Scientist: How does a small protein grip a site that mixes aromatic rings, charged side chains and exposed backbone? The target is a YCII-related domain-containing protein from Mucilaginibacter, possibly one domain of it.

Target sequence: MTKYIILVREPDGRADRPTEEQQSTHRANWNKWFEKHGPTGNFLGGSALSLNGKIIKGPDAEVIDGIHKVGAEIVGGYLLIQAENMDKAVEMAREIPVFEVDGYLEVRELQVTG

Starting 73-residue minibinder: SDNERTYYDEDGNEIVIDLFAEVRFGSYPFAAFRIKINGKYLYVIGPEEYDSDDDESREKAFKYILKNVLGIN

Folding the sequences together gives this model.
Amino acid sequence: MTKYIILVREPDGRADRPTEEQQSTHRANWNKWFEKHGPTGNFLGGSALSLNGKIIKGPDAEVIDGIHKVGAEIVGGYLLIQAENMDKAVEMAREIPVFEVDGYLEVRELQVTG
Amino acid sequence: SDNERTYYDEDGNEIVIDLFAEVRFGSYPFAAFRIKINGKYLYVIGPEEYDSDDDESREKAFKYILKNVLGIN
């Protein structure tokens, strides 16, 4: 099994107010994903991320308030999973209801060392 | 603790319920729960109308899991 991080890349949608039906559907779609992938042990962790962050960069490790943005795009959340290979990791990721949050996913293999 | 709690069913089996994460949809967060029973894990999204900054909302979410997912009153 190889580990992958799934980065949820999206605009900041915190002002958006989905309807009760949209909320219920989104919750149900996440529960469906967990019903399928939770018992396998292939979901290793994840969460939405807040806007509260720091950037540390440069040779002196300067601390700058805020989060990294590419235009209006942020990393709004992540999942850590394991799968036999990238094709299987992508199958798991394709089932995530990301289109409901106006975002996209970046699936990256973790570099194993040692 | 605030986000990880241990319960016991009628037969004395240990149940660990962990509010481990949040799923966000626009202005609305959902609590994500991991439940450990007899060495096995179950993942479930908590009730609607969750407010991560409200202790009362957190208590309601744990009670929802106990009652509606695990059948424990």

Colleague: Every structure and binding effect here is a computed estimate, not a measurement. Each variant is built on the best design so far, the template, and compared with it.

Scientist: Suppose I claim that Tyr43Met binds better than the start. Agree or disagree?

Colleague: Disagree; it is predicted to bind far worse. The tyrosine, on the binder's fourth strand, rests against target Phe34, Gly38 and Phe43. The variant has no reliable placement, so I can only infer that a ring suits this aromatic patch.

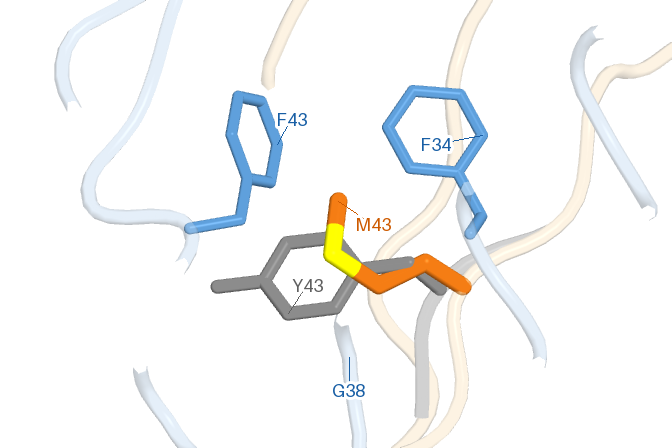
Tyr43Met, with the old side chain gray, the new one orange, and target Phe34, Gly38 and Phe43 blue. These views use one predicted model apiece and draw its polar contacts as dashes; a bond that most other predictions lack is treated as absent in the text.

Scientist: I need something at least as good as the template. Does Glu22Asp+Ile45Leu+Glu48Asp qualify?

Colleague: No, its predicted binding falls far short. Binder Glu22 pairs with the target strand at Ser47 and Ala48, Ile45 meets target Arg27, Trp30, Asn31 and Phe34, and Glu48 hydrogen-bonds to target Ser24. The new arrangement is uncertain, and blame cannot be divided.

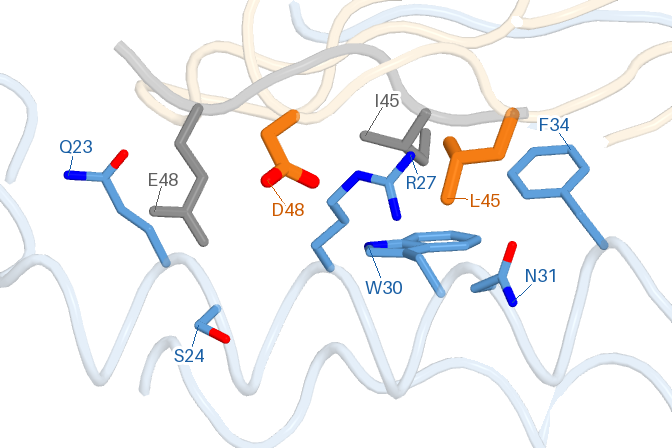
Ile45Leu+Glu48Asp near target Ser24, Arg27, Trp30 and Phe34.

Scientist: What happens to affinity with Gly26Asp+Tyr28Asn+Gly46Asp?

Colleague: Predicted affinity falls sharply, with no dependable binding geometry. The binder gives up a ring lying against target Pro18 and Gln23, and two flexible loop glycines become charged. Any of these could matter.

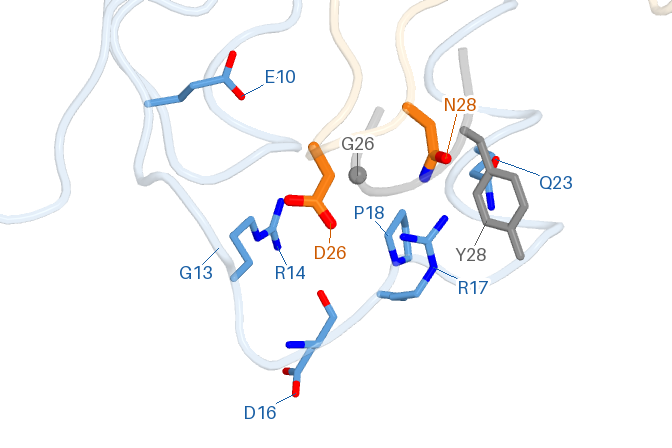
Gly26Asp+Tyr28Asn near target Asp16, Pro18 and Gln23.

Scientist: Tell me what Phe25Tyr+Gly46Asp+Glu48Leu does to affinity.

Colleague: It greatly lowers modelled affinity. Binder Tyr25 gains a hydrogen bond to the target's Glu100 backbone but loses target Gln23. Meanwhile, binder positions 46 and 48 lose their hydrogen bonds to target Arg27 and Ser24, which may outweigh the gain.

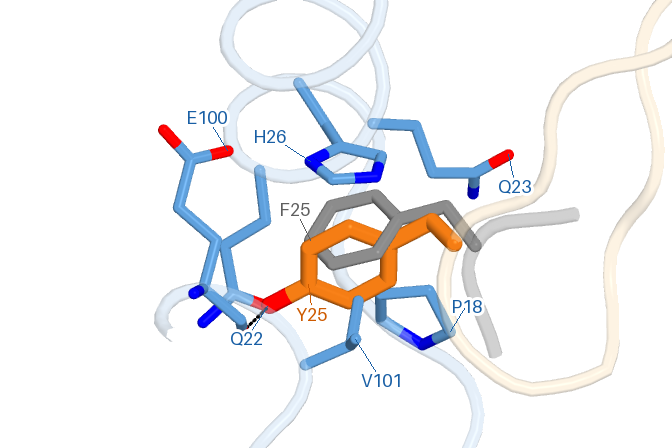
Phe25Tyr among target Pro18, Gln23, His26 and Glu100.

Scientist: Does Phe30Leu tend to improve or spoil binding?

Colleague: It is expected to spoil it badly. The third-strand ring lies along target Gln23 and Arg27. Leucine may cover their long side chains less well, though its own position is unresolved.

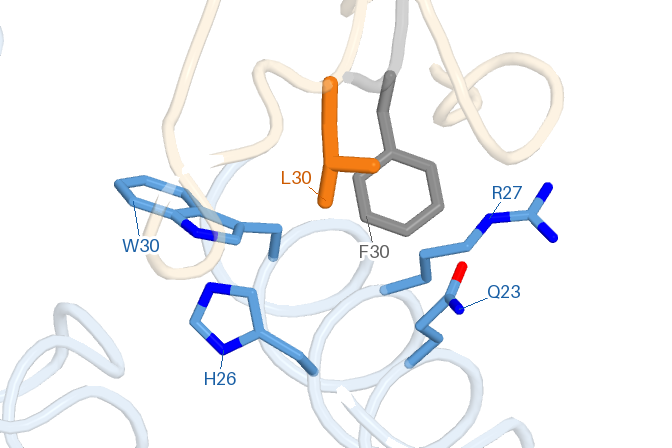
Phe30Leu beside target Gln23, His26, Arg27 and Trp30.

Scientist: Is Glu22Asp alone good or bad news?

Colleague: Bad news: predicted binding suffers heavily, and the docking becomes uncertain. Binder Glu22 bonds to target Ser47 and Ala48 through its backbone, which aspartate shares, so the contacts don't explain this.

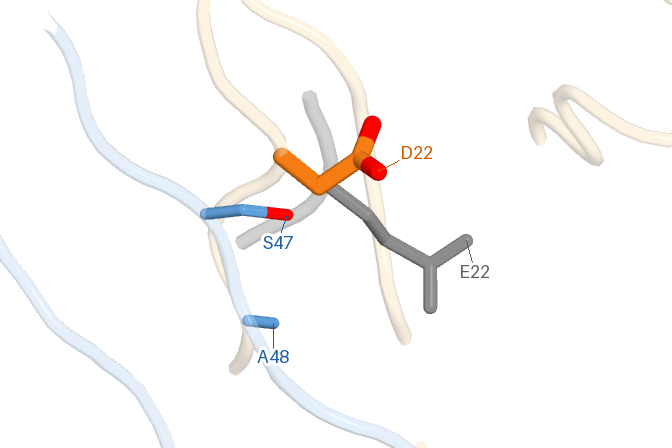
Glu22Asp beside target Ser47 and Ala48.

Scientist: Say I claim Ala21Ser+Ile45Thr+Pro47Leu beats the template. Do you agree?

Colleague: No, it is modelled as far worse, without a trustworthy fit. Binder Ala21 touches target Ser47, and Pro47 grazes target Arg27. Threonine may be too small and polar for target Trp30 and Phe34, but that swap isn't isolated.

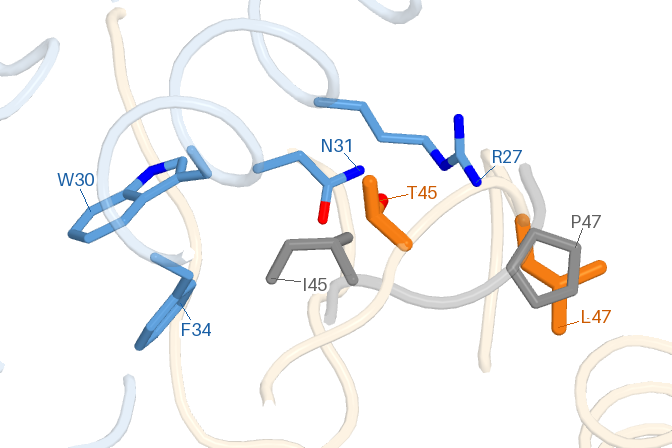
Ile45Thr+Pro47Leu laid onto the template's pose, near target Arg27, Trp30 and Phe34.

Scientist: Does Glu48Gln at least match the template?

Colleague: No, it falls far below in the prediction and cannot be placed reliably. Glutamine could still hydrogen-bond to target Ser24, so that contact offers no explanation; perhaps this binder loop benefits from negative charge.

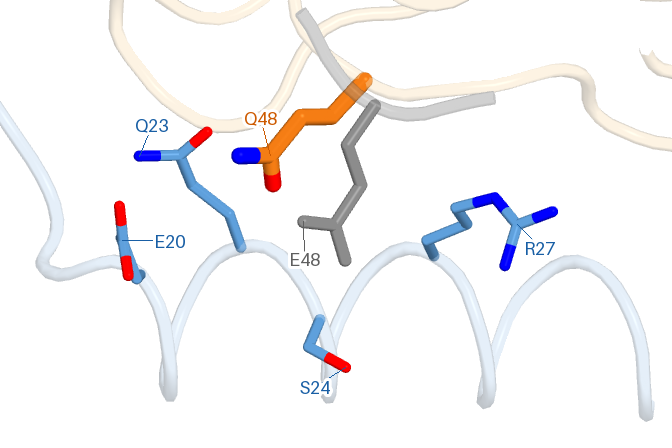
Glu48Gln laid onto the template's pose, near target Ser24 and Arg27.

Scientist: How does affinity respond to Ser27Ala?

Colleague: Predicted affinity rises. This binder loop residue keeps its backbone bond with target Asp16, loses its hydroxyl's bond, and now nestles against target Arg17. A methyl may suit that arginine's nonpolar stem. Binder Glu48 also gains a bond to the target's Ser24 backbone. This becomes the template.

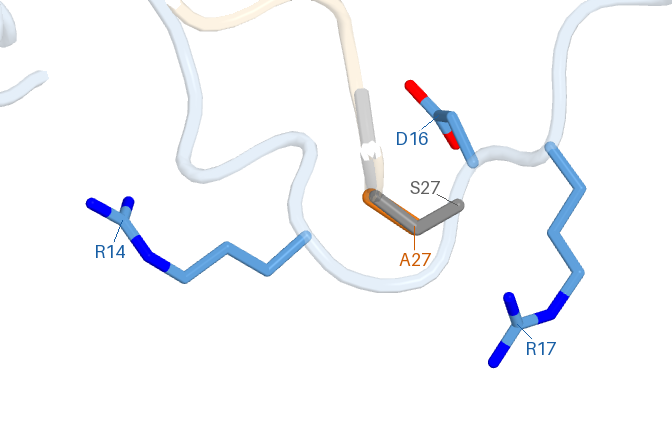
Ser27Ala beside target Arg14, Asp16 and Arg17.

Scientist: Tell me the effect of Ala21Tyr+Gly46Phe+Pro47Gly.

Colleague: It lowers computed affinity steeply, leaving no credible complex. Large rings replace small residues beside target Ser47 and Arg27, and the binder loop loses a rigid proline. Crowding and loosening are both plausible.

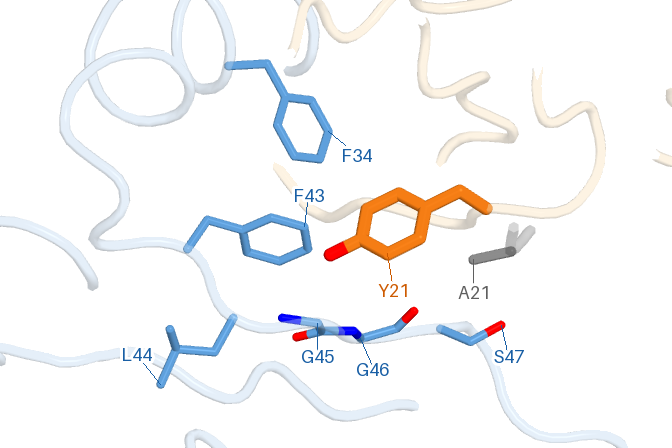
Ala21Tyr laid onto the template's pose, near target Phe34, Phe43 and Ser47.

Scientist: Does Gly46Leu help or harm binding?

Colleague: It is predicted to harm it. Leucine keeps the backbone bond to target Arg27, but neighboring Ile45 loses its own, and binder Glu48 loses its bond to the target's Ser24 backbone. Glycine may allow a better loop shape.

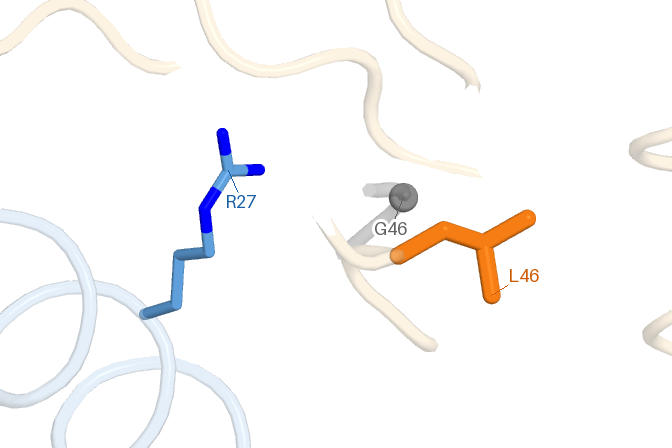
Gly46Leu beside target Arg27.

Scientist: What's the news for Tyr43Met, now with Ala27 in place?

Colleague: Modelled binding suffers. Methionine reaches the same target Phe34, Gly38 and Phe43, yet binder Phe30 loses target Gln23, and Ile45 its bond to target Arg27. The ring may help seat the wider interface.

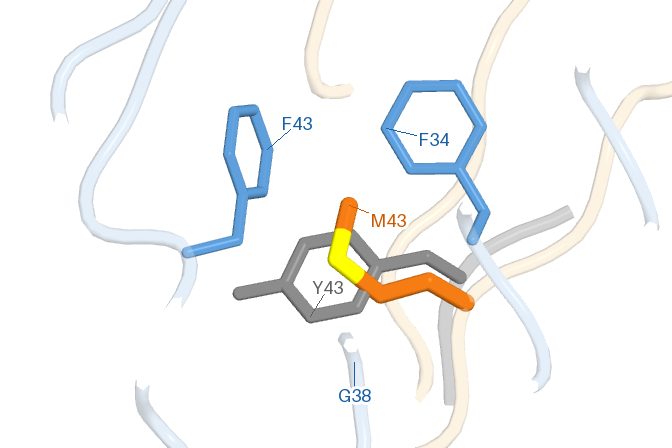
Tyr43Met against target Phe34, Gly38 and Phe43.

Scientist: My claim is that Phe20Met binds better. Agree or disagree?

Colleague: Disagree; the prediction is far worse. This second-strand position still meets target Phe43, but binder Ile45 loses its bond to target Arg27, and Glu48 loses contacts with target Ser24. Ring against ring may steady the binder better than a flexible chain can.

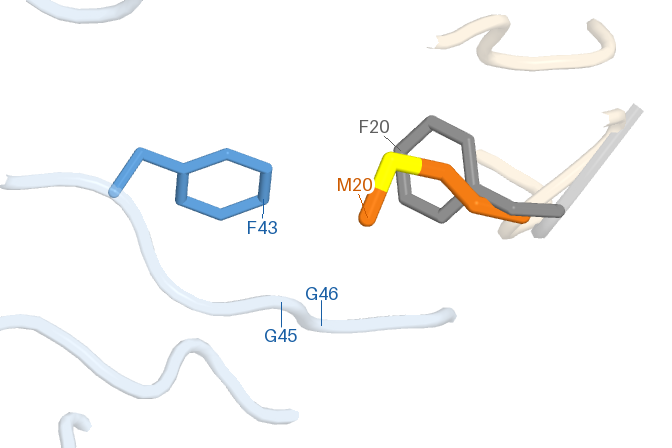
Phe20Met near target Phe43, Gly45 and Gly46.

Scientist: Does Tyr28Leu clear the template's bar?

Colleague: No, it is predicted to miss widely. Leucine keeps target Pro18 and Gln23 but loses Arg17, suggesting that the ring's reach matters. Binder Glu49 gains a salt bridge to target Arg17, while Glu48 loses contacts with target Ser24.

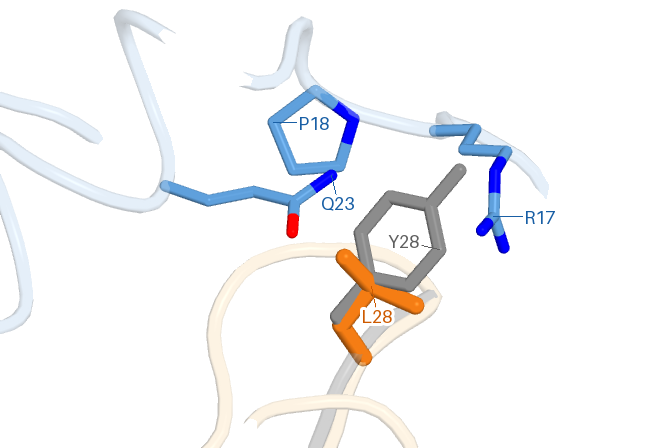
Tyr28Leu beside target Arg17, Pro18 and Gln23.

Scientist: What happens to affinity with Tyr41Ile+Leu42Tyr+Ile45Leu?

Colleague: Computed affinity rises, and all three swaps join the template. Binder Ile41 and Tyr42 only brush the target around Pro39. Leu45 keeps backbone bonds to target Arg27 and Asn31 and still lies against Trp30 and Phe34, though no longer against Asn31. The contacts don't explain the gain, and no single swap earns the credit.

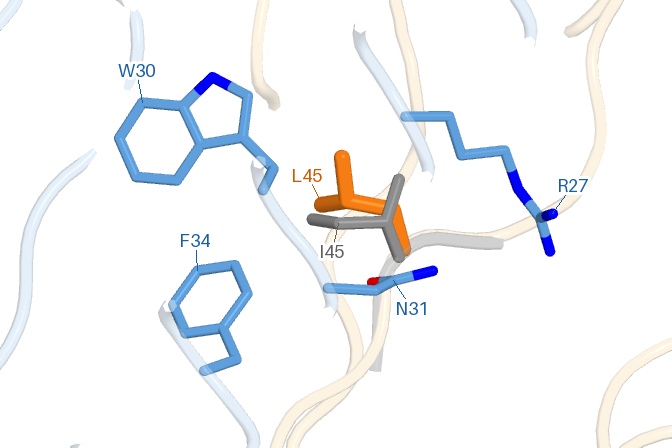
Ile45Leu among target Arg27, Trp30, Asn31 and Phe34.

Scientist: Tell me what Arg24Glu+Tyr43Glu+Pro47Gln does.

Colleague: It lowers predicted affinity drastically, with no settled placement. Reversing binder Arg24's charge might relieve repulsion from target Arg14, but a carboxylate against target Phe34 and Phe43 is probably costly. The effects can't be separated.

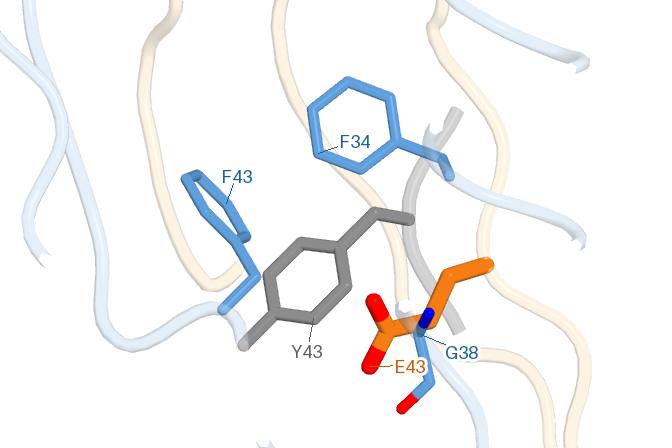
Tyr43Glu near target Phe34, Gly38 and Phe43.

Scientist: Would Val23Pro+Ala27Gly+Ile41Val improve or spoil binding?

Colleague: It is expected to spoil it severely. Binder position 23 shifts from target Trp30 to Phe34, and adjacent Glu22 loses its bond to target Ser47, perhaps because proline distorts the strand. Binder Gly27 loses target Arg17, and Val41 makes no lasting contact.

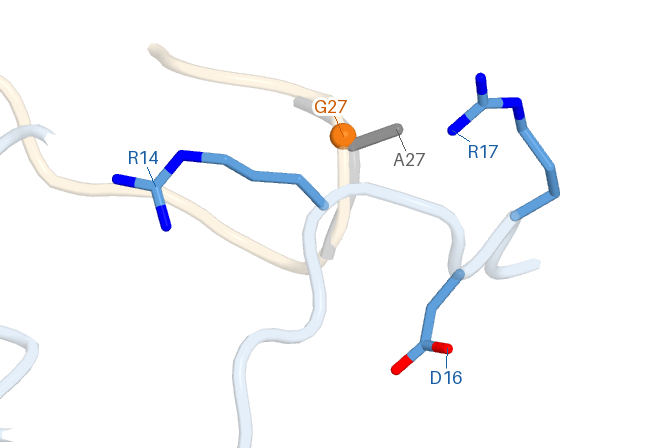
Ala27Gly beside target Arg14, Asp16 and Arg17.

Scientist: Is Phe20Lys+Ala27Met+Tyr43Leu good or bad news?

Colleague: Bad: modelled binding is far weaker and its geometry doubtful. Both binder rings touching target Phe43 disappear, and methionine may crowd the loop near target Arg17.

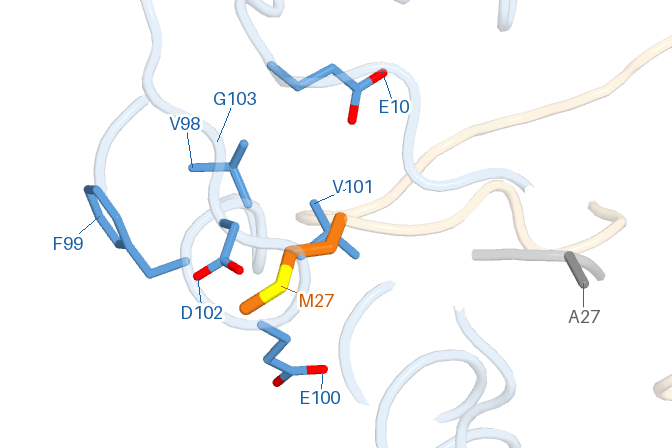
Ala27Met laid onto the template's pose, with target Glu10, Glu100 and Val101.

Scientist: Which design comes out best?

Colleague: Ser27Ala+Tyr41Ile+Leu42Tyr+Ile45Leu, predicted to bind far better than the start, with a confidently modelled interface.

Its sequence: SDNERTYYDEDGNEIVIDLFAEVRFGAYPFAAFRIKINGKIYYVLGPEEYDSDDDESREKAFKYILKNVLGIN

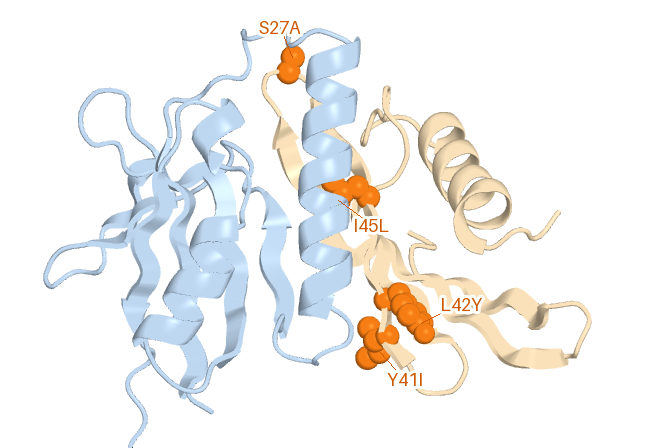
The final complex, target pale blue and binder pale orange, with side chains changed from the start as orange spheres.

Scientist: So what does this target want from a binder?

Colleague: The predictions favor aromatic rings at binder positions 20 and 43 against target Phe43, at 28 against target Arg17 and Pro18, and at 30 along target Gln23 and Arg27. They favor alanine at binder position 27, glycine at 46, and a hydrophobic residue at 45, best as leucine alongside Ile41 and Tyr42. The best design also retains Glu22 for strand pairing, Val23 against target Trp30, and Phe25 near target His26 and Val101.

They disfavor trading those rings for aliphatic chains, adding bulk at binder position 46, and even the mild swaps Glu22Asp and Glu48Gln, although Glu48 has no steady contact in the final model.